# Fitting a minibinder to an acidic, loop-rich site

How do you grip a surface made largely of loops and carboxylates? Acidic side chains are costly to pull out of water, and glycine and serine offer little to pack against. That was the problem on this SMI1/KNR4 family protein from Gammaproteobacteria.

Target sequence: MRELAELGIYYQNCVIERPIPSLDEIAEFQARQGVTLPADYLQFLRTVNGGAPTLNFFENDEAAFAIEAFHYLALENDPDDSYSIAVASEWPCEELGRKVIAIAGDGSGDQLIIDPSLGPEVRLWRHDDGSEPEILAPSFEALLAGLKPDPEEDE

Starting binder, 68 residues in four helices: SYEYARRQIEEYARKYMSPENRRKLMKILDKNPEYFEIFKKYLRSKGNKEELKKIRKEKRKVYREIRR

The predicted pose of the binder on its target:
Amino acid sequence: MRELAELGIYYQNCVIERPIPSLDEIAEFQARQGVTLPADYLQFLRTVNGGAPTLNFFENDEAAFAIEAFHYLALENDPDDSYSIAVASEWPCEELGRKVIAIAGDGSGDQLIIDPSLGPEVRLWRHDDGSEPEILAPSFEALLAGLKPDPEEDE
Amino acid sequence: SYEYARRQIEEYARKYMSPENRRKLMKILDKNPEYFEIFKKYLRSKGNKEELKKIRKEKRKVYREIRR
Repeated sequence: MRELAELGIYYQNCVIERPIPSLDEIAEFQARQGVTLPADYLQFLRTVNGGAPTLNFFENDEAAFAIEAFHYLALENDPDDSYSIAVASEWPCEELGRKVIAIAGDGSGDQLIIDPSLGPEVRLWRHDDGSEPEILAPSFEALLAGLKPDPEEDE
Repeated sequence: SYEYARRQIEEYARKYMSPENRRKLMKILDKNPEYFEIFKKYLRSKGNKEELKKIRKEKRKVYREIRR
């Protein structure tokens, strides 16, 4: 797995540093959601629970996504906190009619999801066009490995 | 009609923005008429994939300002 320090995770504004979940908390979260999440994503959560990556841009031949923040795992959630995995997942679950887990957002309503019923792929869910989520990366580890600076960021 | 469109944008943003970020969005739109027009155009374009593709890049600039 890519060195997480390379991602440059930071916390600013509404993106707040959250406690690293214990193994028991992860197991309880999965039980409450009725899912089993890929090991590479769970390993990430045990090292970085939420946060904004400086290397935030992923693209393939079909699509691109600029991550605003990775969502965080918690058992107790503020229902107004769109950075919570549990809260953020509600919308795509409703729209798709099945359990998916929203792992990151771009701030516009589009999200990266994992669909445990289909596999470990990271998929792009677009909130506004009725499309089925499309595979962006074959795994969470592959997503992290492909992250680069946003080419449209003027700094 | 300005207040109506503004309310529609704000209500839609409740689906994906925390209250603080939603307040920042509305302040940016109030100060920048060209951005407000982009978001109005966005609301009219839901369901039109080609038009949405054009608008997404423009909307992304606004969301980057919120992150600052």

Nothing here was measured in the lab; both the structures and the binding effects are computational predictions. At each step a script mutated the baseline, meaning the best design so far. Residues below belong to the binder unless assigned to the target.

## The loop after helix 3 and the aromatic patch

Step 1 changed lysine 46 to leucine, at a loop position with no lasting target contact. Given this mutation, the variant was expected to bind far better than the starting design, and it became the baseline. Leu46 only grazed target Asp128, but elsewhere Tyr16 gained packing on target His127, Asn21 a hydrogen bond to target Glu68, and Lys59 a salt bridge to target Asp128. Tyr12 lost some packing, and Tyr16 a backbone hydrogen bond. The benefit was probably indirect, through how the loop seated the helices.

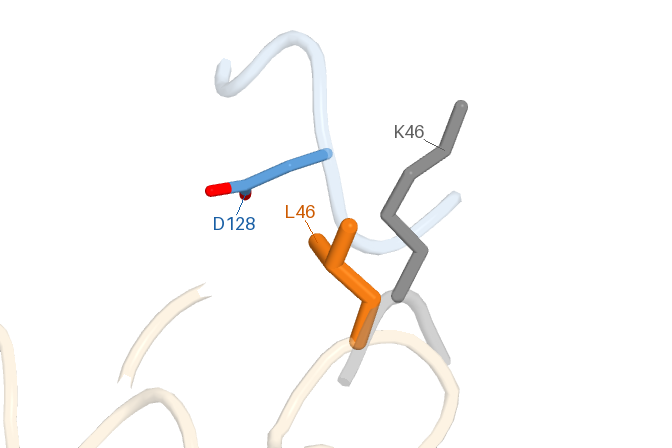
Lysine 46 to leucine beside target Asp128, with the old side chain gray, the new one orange and the target blue. These views use one predicted model apiece and draw its polar contacts as dashes; the description keeps to bonds found in a majority of the models.

Step 2 combined tyrosine 16 to glutamine in helix 1 with glutamate 20 to threonine and lysine 24 to asparagine in helix 2. Tyr16 had rested on target Trp91 and His127, Glu20 on target Asn13 and Cys14, and Lys24 lightly on that same asparagine. Predicted binding after these mutations was much weaker. The binder shifted, Gln16 kept only target Trp91, and Thr20 only target Asn13. I suspect the lost aromatic face, though the mutations were not separated.

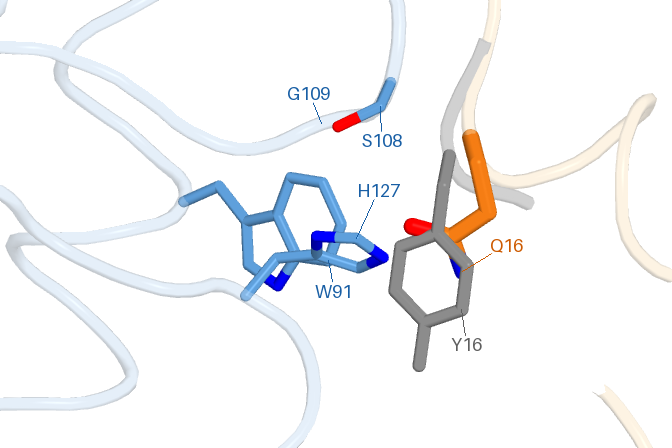
Tyrosine 16 to glutamine among target Trp91, Ser108, Gly109 and His127.

## Helix 4 and the glycine-serine loop

Step 3 changed arginine 60 to tyrosine in helix 4, where the arginine had brushed target Phe57, Ala64 and Glu152. Through this one change, modelled affinity fell sharply. Tyr60 hydrogen-bonded to target Asp110 and Arg126, but Arg67 lost its contacts with target Glu68 and Asp150. The new bonds apparently could not repay the loss of charge and the disturbance further along the helix.

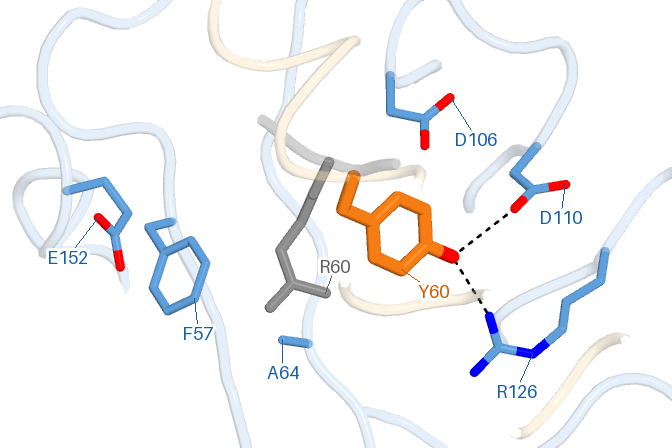
Arginine 60 to tyrosine with target Phe57, Ala64, Asp110, Arg126 and Glu152.

Step 4 changed tyrosine 63 to asparagine, replacing a ring that lay against target Gly107 and Ser108. I'd call this a heavy loser for predicted binding. Asn63 only skimmed that loop, and Lys49 and Lys59 lost polar contacts. A loop with so little side chain probably needs a nonpolar surface laid against it, which short, polar asparagine cannot supply.

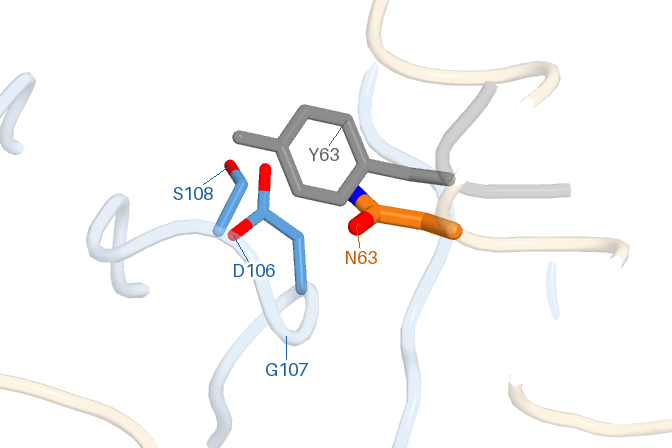
Tyrosine 63 to asparagine against target Asp106, Gly107 and Ser108.

Step 5 paired arginine 44 to lysine, a helix 3 position without steady target contact, with tyrosine 63 to leucine, facing that same target loop. Once both were in the sequence, computed affinity was higher, and both were carried forward. Leu63 packed against target Ser108, to which Tyr12 and Lys59 now hydrogen-bonded, the latter giving up its salt bridge. Lys44 stayed off the interface. Leucine may have preserved nonpolar cover while letting its neighbours approach, but the credit belongs to the pair.

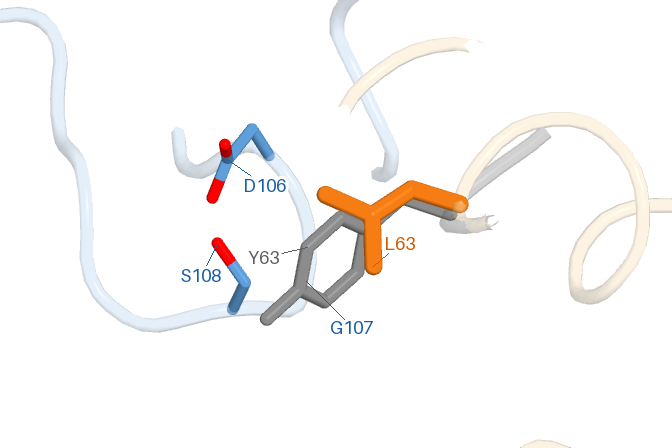
Tyrosine 63 to leucine against target Asp106, Gly107 and Ser108.

## The acidic tail and the turn beside target Tyr83

Step 6 changed arginine 64 to lysine, arginine 67 to serine and arginine 68 to histidine at the binder's C-terminal end. The first two had formed salt bridges with target Asp150, while Arg68 just reached target Glu153. Given these mutations, the variant was expected to bind far less well than the baseline. Lys64 still touched target Asp150 but made no salt bridge, and Ser67 and His68 held nothing. Arg60 picked up that aspartate, yet stripping positive charge from beside an acidic tail likely cost more.

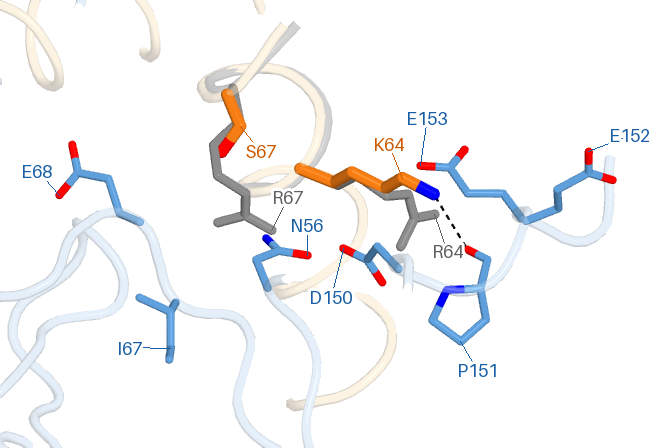
Arginine 64 to lysine and arginine 67 to serine near target Glu68, Asp150, Pro151, Glu152 and Glu153.

Step 7 brought glutamate 10 to aspartate, serine 18 to proline and serine 45 to alanine. Only Ser18, in the turn between helices 1 and 2, had engaged the target, through packing and a hydrogen bond at its Tyr83. Predicted binding afterwards was stronger, and all three joined the baseline. Pro18 kept the packing without the bond, and the other two remained out of contact. Asn21 gained a hydrogen bond to the backbone of target Gly107, and Lys57 a salt bridge to target Glu155. Proline may have stiffened the turn usefully, although this step did not isolate it.

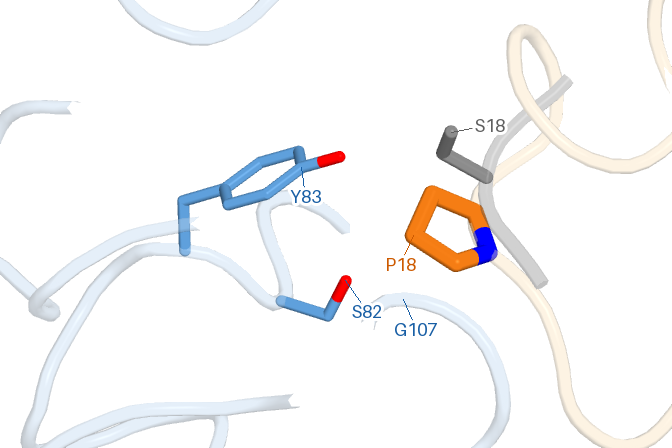
Serine 18 to proline with target Ser82, Tyr83 and Gly107.

Step 8 changed leucine 52 to alanine and arginine 67 to lysine, both in helix 4. Leu52 had covered target Asp128 and Asp129, while Arg67 engaged target Gln12, Glu68 and Asp150. Through this pair, modelled affinity dropped steeply. Ala52 lost contact, and Lys67 made only glancing ones, without a salt bridge. Net charge was unchanged, so leucine's bulk, arginine's broad guanidinium group or both probably mattered.

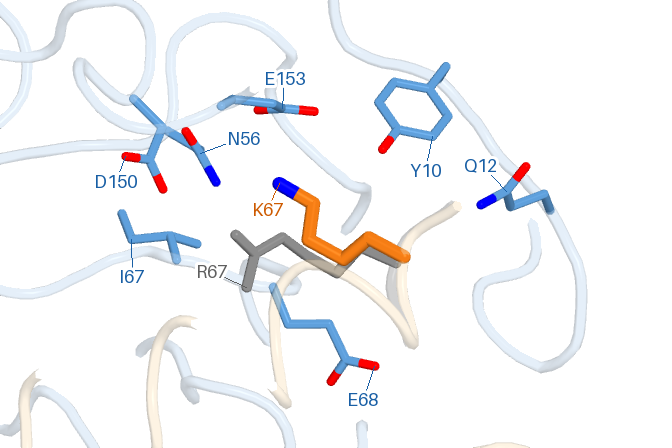
Arginine 67 to lysine among target Tyr10, Gln12, Glu68, Asp150 and Glu153.

Step 9 changed leucine 52 to phenylalanine and leucine 63 to phenylalanine. The former had sat on target Asp128 and Asp129, the latter on target Ser108. I'd call the combination a big loser in the predictions. No reliable bound arrangement emerged, so there were no contacts to explain it. Since position 63 had accommodated tyrosine earlier, crowding at 52 is my tentative guess.

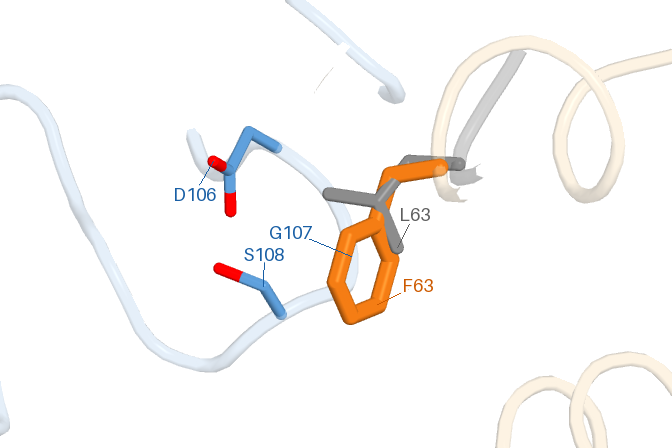
Leucine 63 to phenylalanine with target Asp106, Gly107 and Ser108.

Step 10 changed proline 18 to isoleucine, at the contact with target Tyr83. Once isoleucine was in place, expected affinity was much lower. It still packed against the tyrosine, but the Lys57 salt bridge to target Glu155 disappeared. This suggests that proline offered backbone geometry that a merely hydrophobic residue could not.

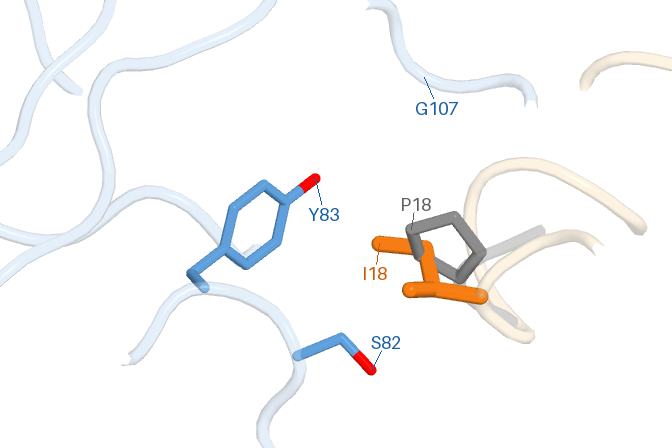
Proline 18 to isoleucine with target Ser82, Tyr83 and Gly107.

Step 11 changed lysine 61 to tyrosine, where helix 4 lightly touched target Glu155. Given this mutation, binding was expected to fall short of the baseline. Tyr61 settled on target Glu152, while Lys57 lost its hold on the tail and Arg64 lost its salt bridge to that glutamate. The lysine's charge may have helped keep the tail close despite little direct contact.

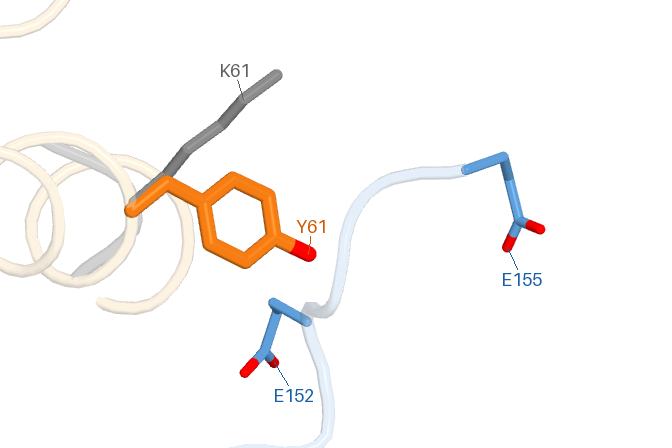
Lysine 61 to tyrosine beside target Glu152 and Glu155.

## Polar contacts across the site and along its rim

Step 12 combined asparagine 21 to arginine in helix 2 with arginine 67 to tyrosine. Asn21 had hydrogen-bonded to target Glu68 and Gly107, and Arg67 had paired with target Asp150. Computed binding after this was far weaker. Arg21 formed a salt bridge with target Glu68 and a hydrogen bond to target Tyr83 but lost the glycine, while Tyr67 retained only packing on target Glu68. Where an arginine sat seemingly counted for more than simply having one.

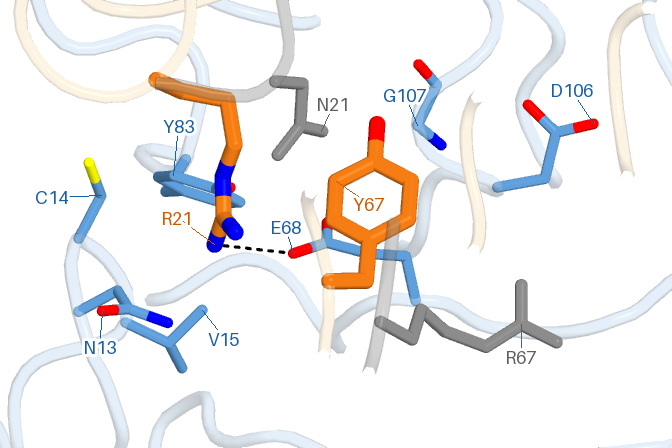
Arginine 67 to tyrosine and asparagine 21 to arginine near target Asn13, Glu68, Tyr83 and Gly107.

Step 13 changed arginine 56 to tyrosine in helix 4. The arginine had made a salt bridge with target Asp129 while pressing against the like charge of target Arg126. Through this swap, predicted affinity held roughly steady, and the baseline kept arginine. Tyr56 packed against target Arg126 and Asp128 and hydrogen-bonded to the latter. Relief from repulsion and the new contacts plausibly offset the lost salt bridge.

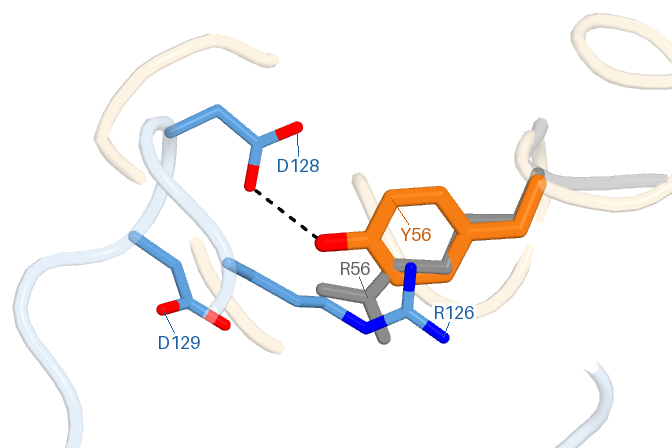
Arginine 56 to tyrosine with target Arg126, Asp128 and Asp129.

Step 14 changed aspartate 10 to arginine, methionine 17 to phenylalanine and proline 18 to serine. Asp10 had no regular partner, Met17 lay on target Ser108, and Pro18 on target Tyr83. I'd call this set a major loser for modelled binding. Arg10 found no partner either, Phe17 covered target Gly107 and Ser108, and Ser18 scarcely reached the tyrosine. Tyr12 and Asn21 lost their hydrogen bonds to the target backbone, perhaps because of the bulkier ring or a looser turn.

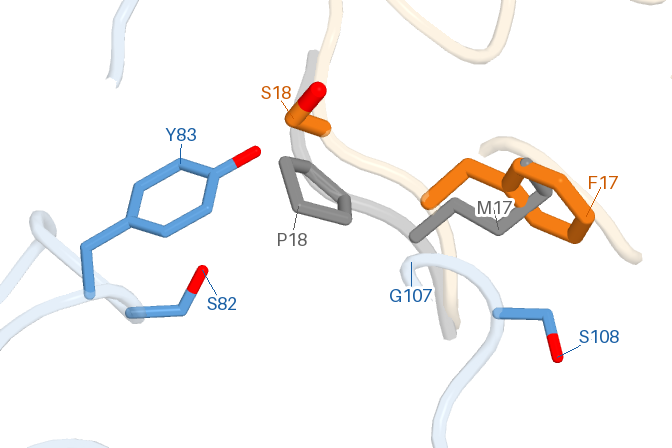
Methionine 17 to phenylalanine and proline 18 to serine with target Ser82, Tyr83, Gly107 and Ser108.

Step 15 changed lysine 24 to phenylalanine, where helix 2 grazed target Asn13. Once it was in the sequence, predicted affinity was far lower. Phe24 packed against that asparagine, yet Lys57 and Arg60 lost their salt bridges to the target's tail. The local contacts do not explain this, though reduced positive charge may have contributed.

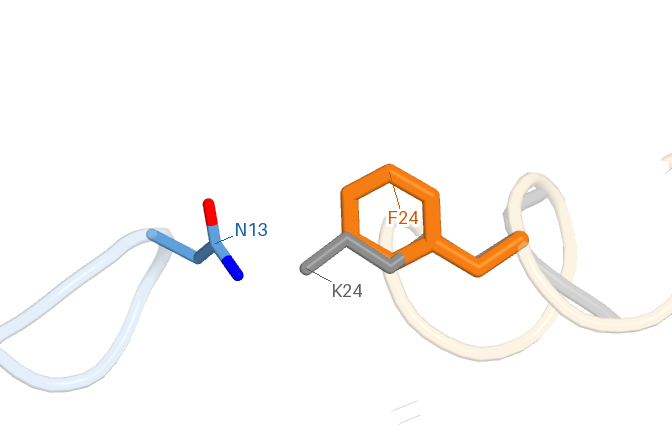
Lysine 24 to phenylalanine beside target Asn13.

Step 16 changed lysine 61 to glutamate, revisiting the light contact with target Glu155. Given this mutation, the variant was expected to bind less well than the baseline. Glu61 made no lasting contact, and the Lys57 and Arg60 salt bridges to the tail were lost. Repulsion is plausible, but neutral tyrosine also hurt, so the missing positive charge is the likelier common cause.

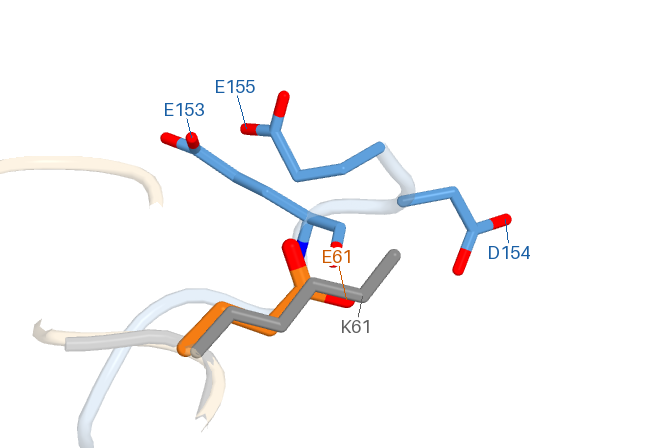
Lysine 61 to glutamate near target Glu153, Asp154 and Glu155.

Step 17 combined tyrosine 16 to leucine, methionine 17 to tyrosine and arginine 67 to isoleucine. Tyr16 had contacted target Trp91 and His127, Met17 target Ser108, and Arg67 target Gln12, Glu68 and Asp150. Binding after these mutations was predicted to be much weaker. The binder moved, Leu16 lost target His127, and Ile67 kept only target Glu68. Tyr17 bonded to the backbone of target Gly107, while Asn21 lost its hydrogen bonds. Disturbing both the aromatic patch and a tail anchor probably unseated the interface, with no single mutation provably to blame.

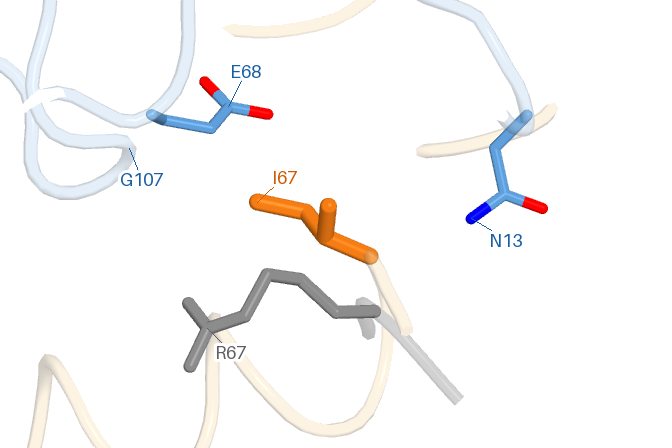
Arginine 67 to isoleucine near target Asn13, Glu68 and Gly107, with the old binder overlaid on the new pose.

## The whole interface

The best design came from step 7 and was predicted to bind far better than the start, with a confidently modelled interface. It carried Asp10, Pro18, Lys44, Ala45, Leu46 and Leu63.

Its sequence: SYEYARRQIDEYARKYMPPENRRKLMKILDKNPEYFEIFKKYLKALGNKEELKKIRKEKRKVLREIRR

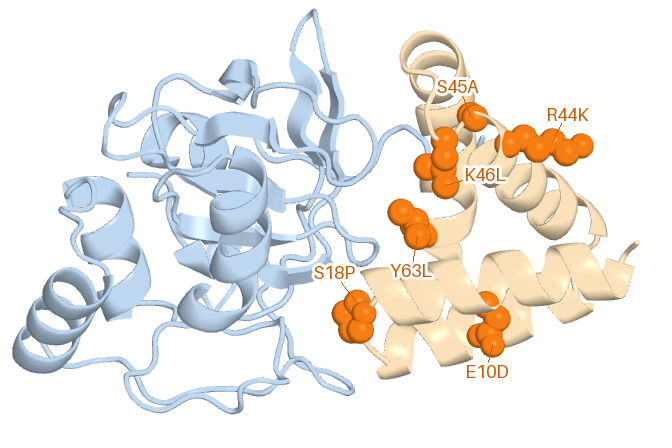
The final complex, with the target pale blue, the binder pale orange and side chains that differ from the start as orange spheres.

The predictions favor a positive helix 4 along the target's acidic tail, with arginines at 60, 64 and 67 and lysines at 57 and 61. Around target Gly107 and Ser108, they favor nonpolar cover from Met17 and Leu63, plus hydrogen bonds to the target backbone from Tyr12 and Asn21. They also favor an aromatic residue at 16 against target Trp91 and His127, proline at 18 against target Tyr83, and leucines at 46 and 52 near target Asp128. Position 56 accepts arginine or tyrosine.

They argue against removing positive charge near the tail, putting a short polar residue at 63, or placing aromatic rings at 24, 60 or 61. Each of those rings made a new local contact while salt bridges elsewhere came apart, so judge a mutation by the whole interface.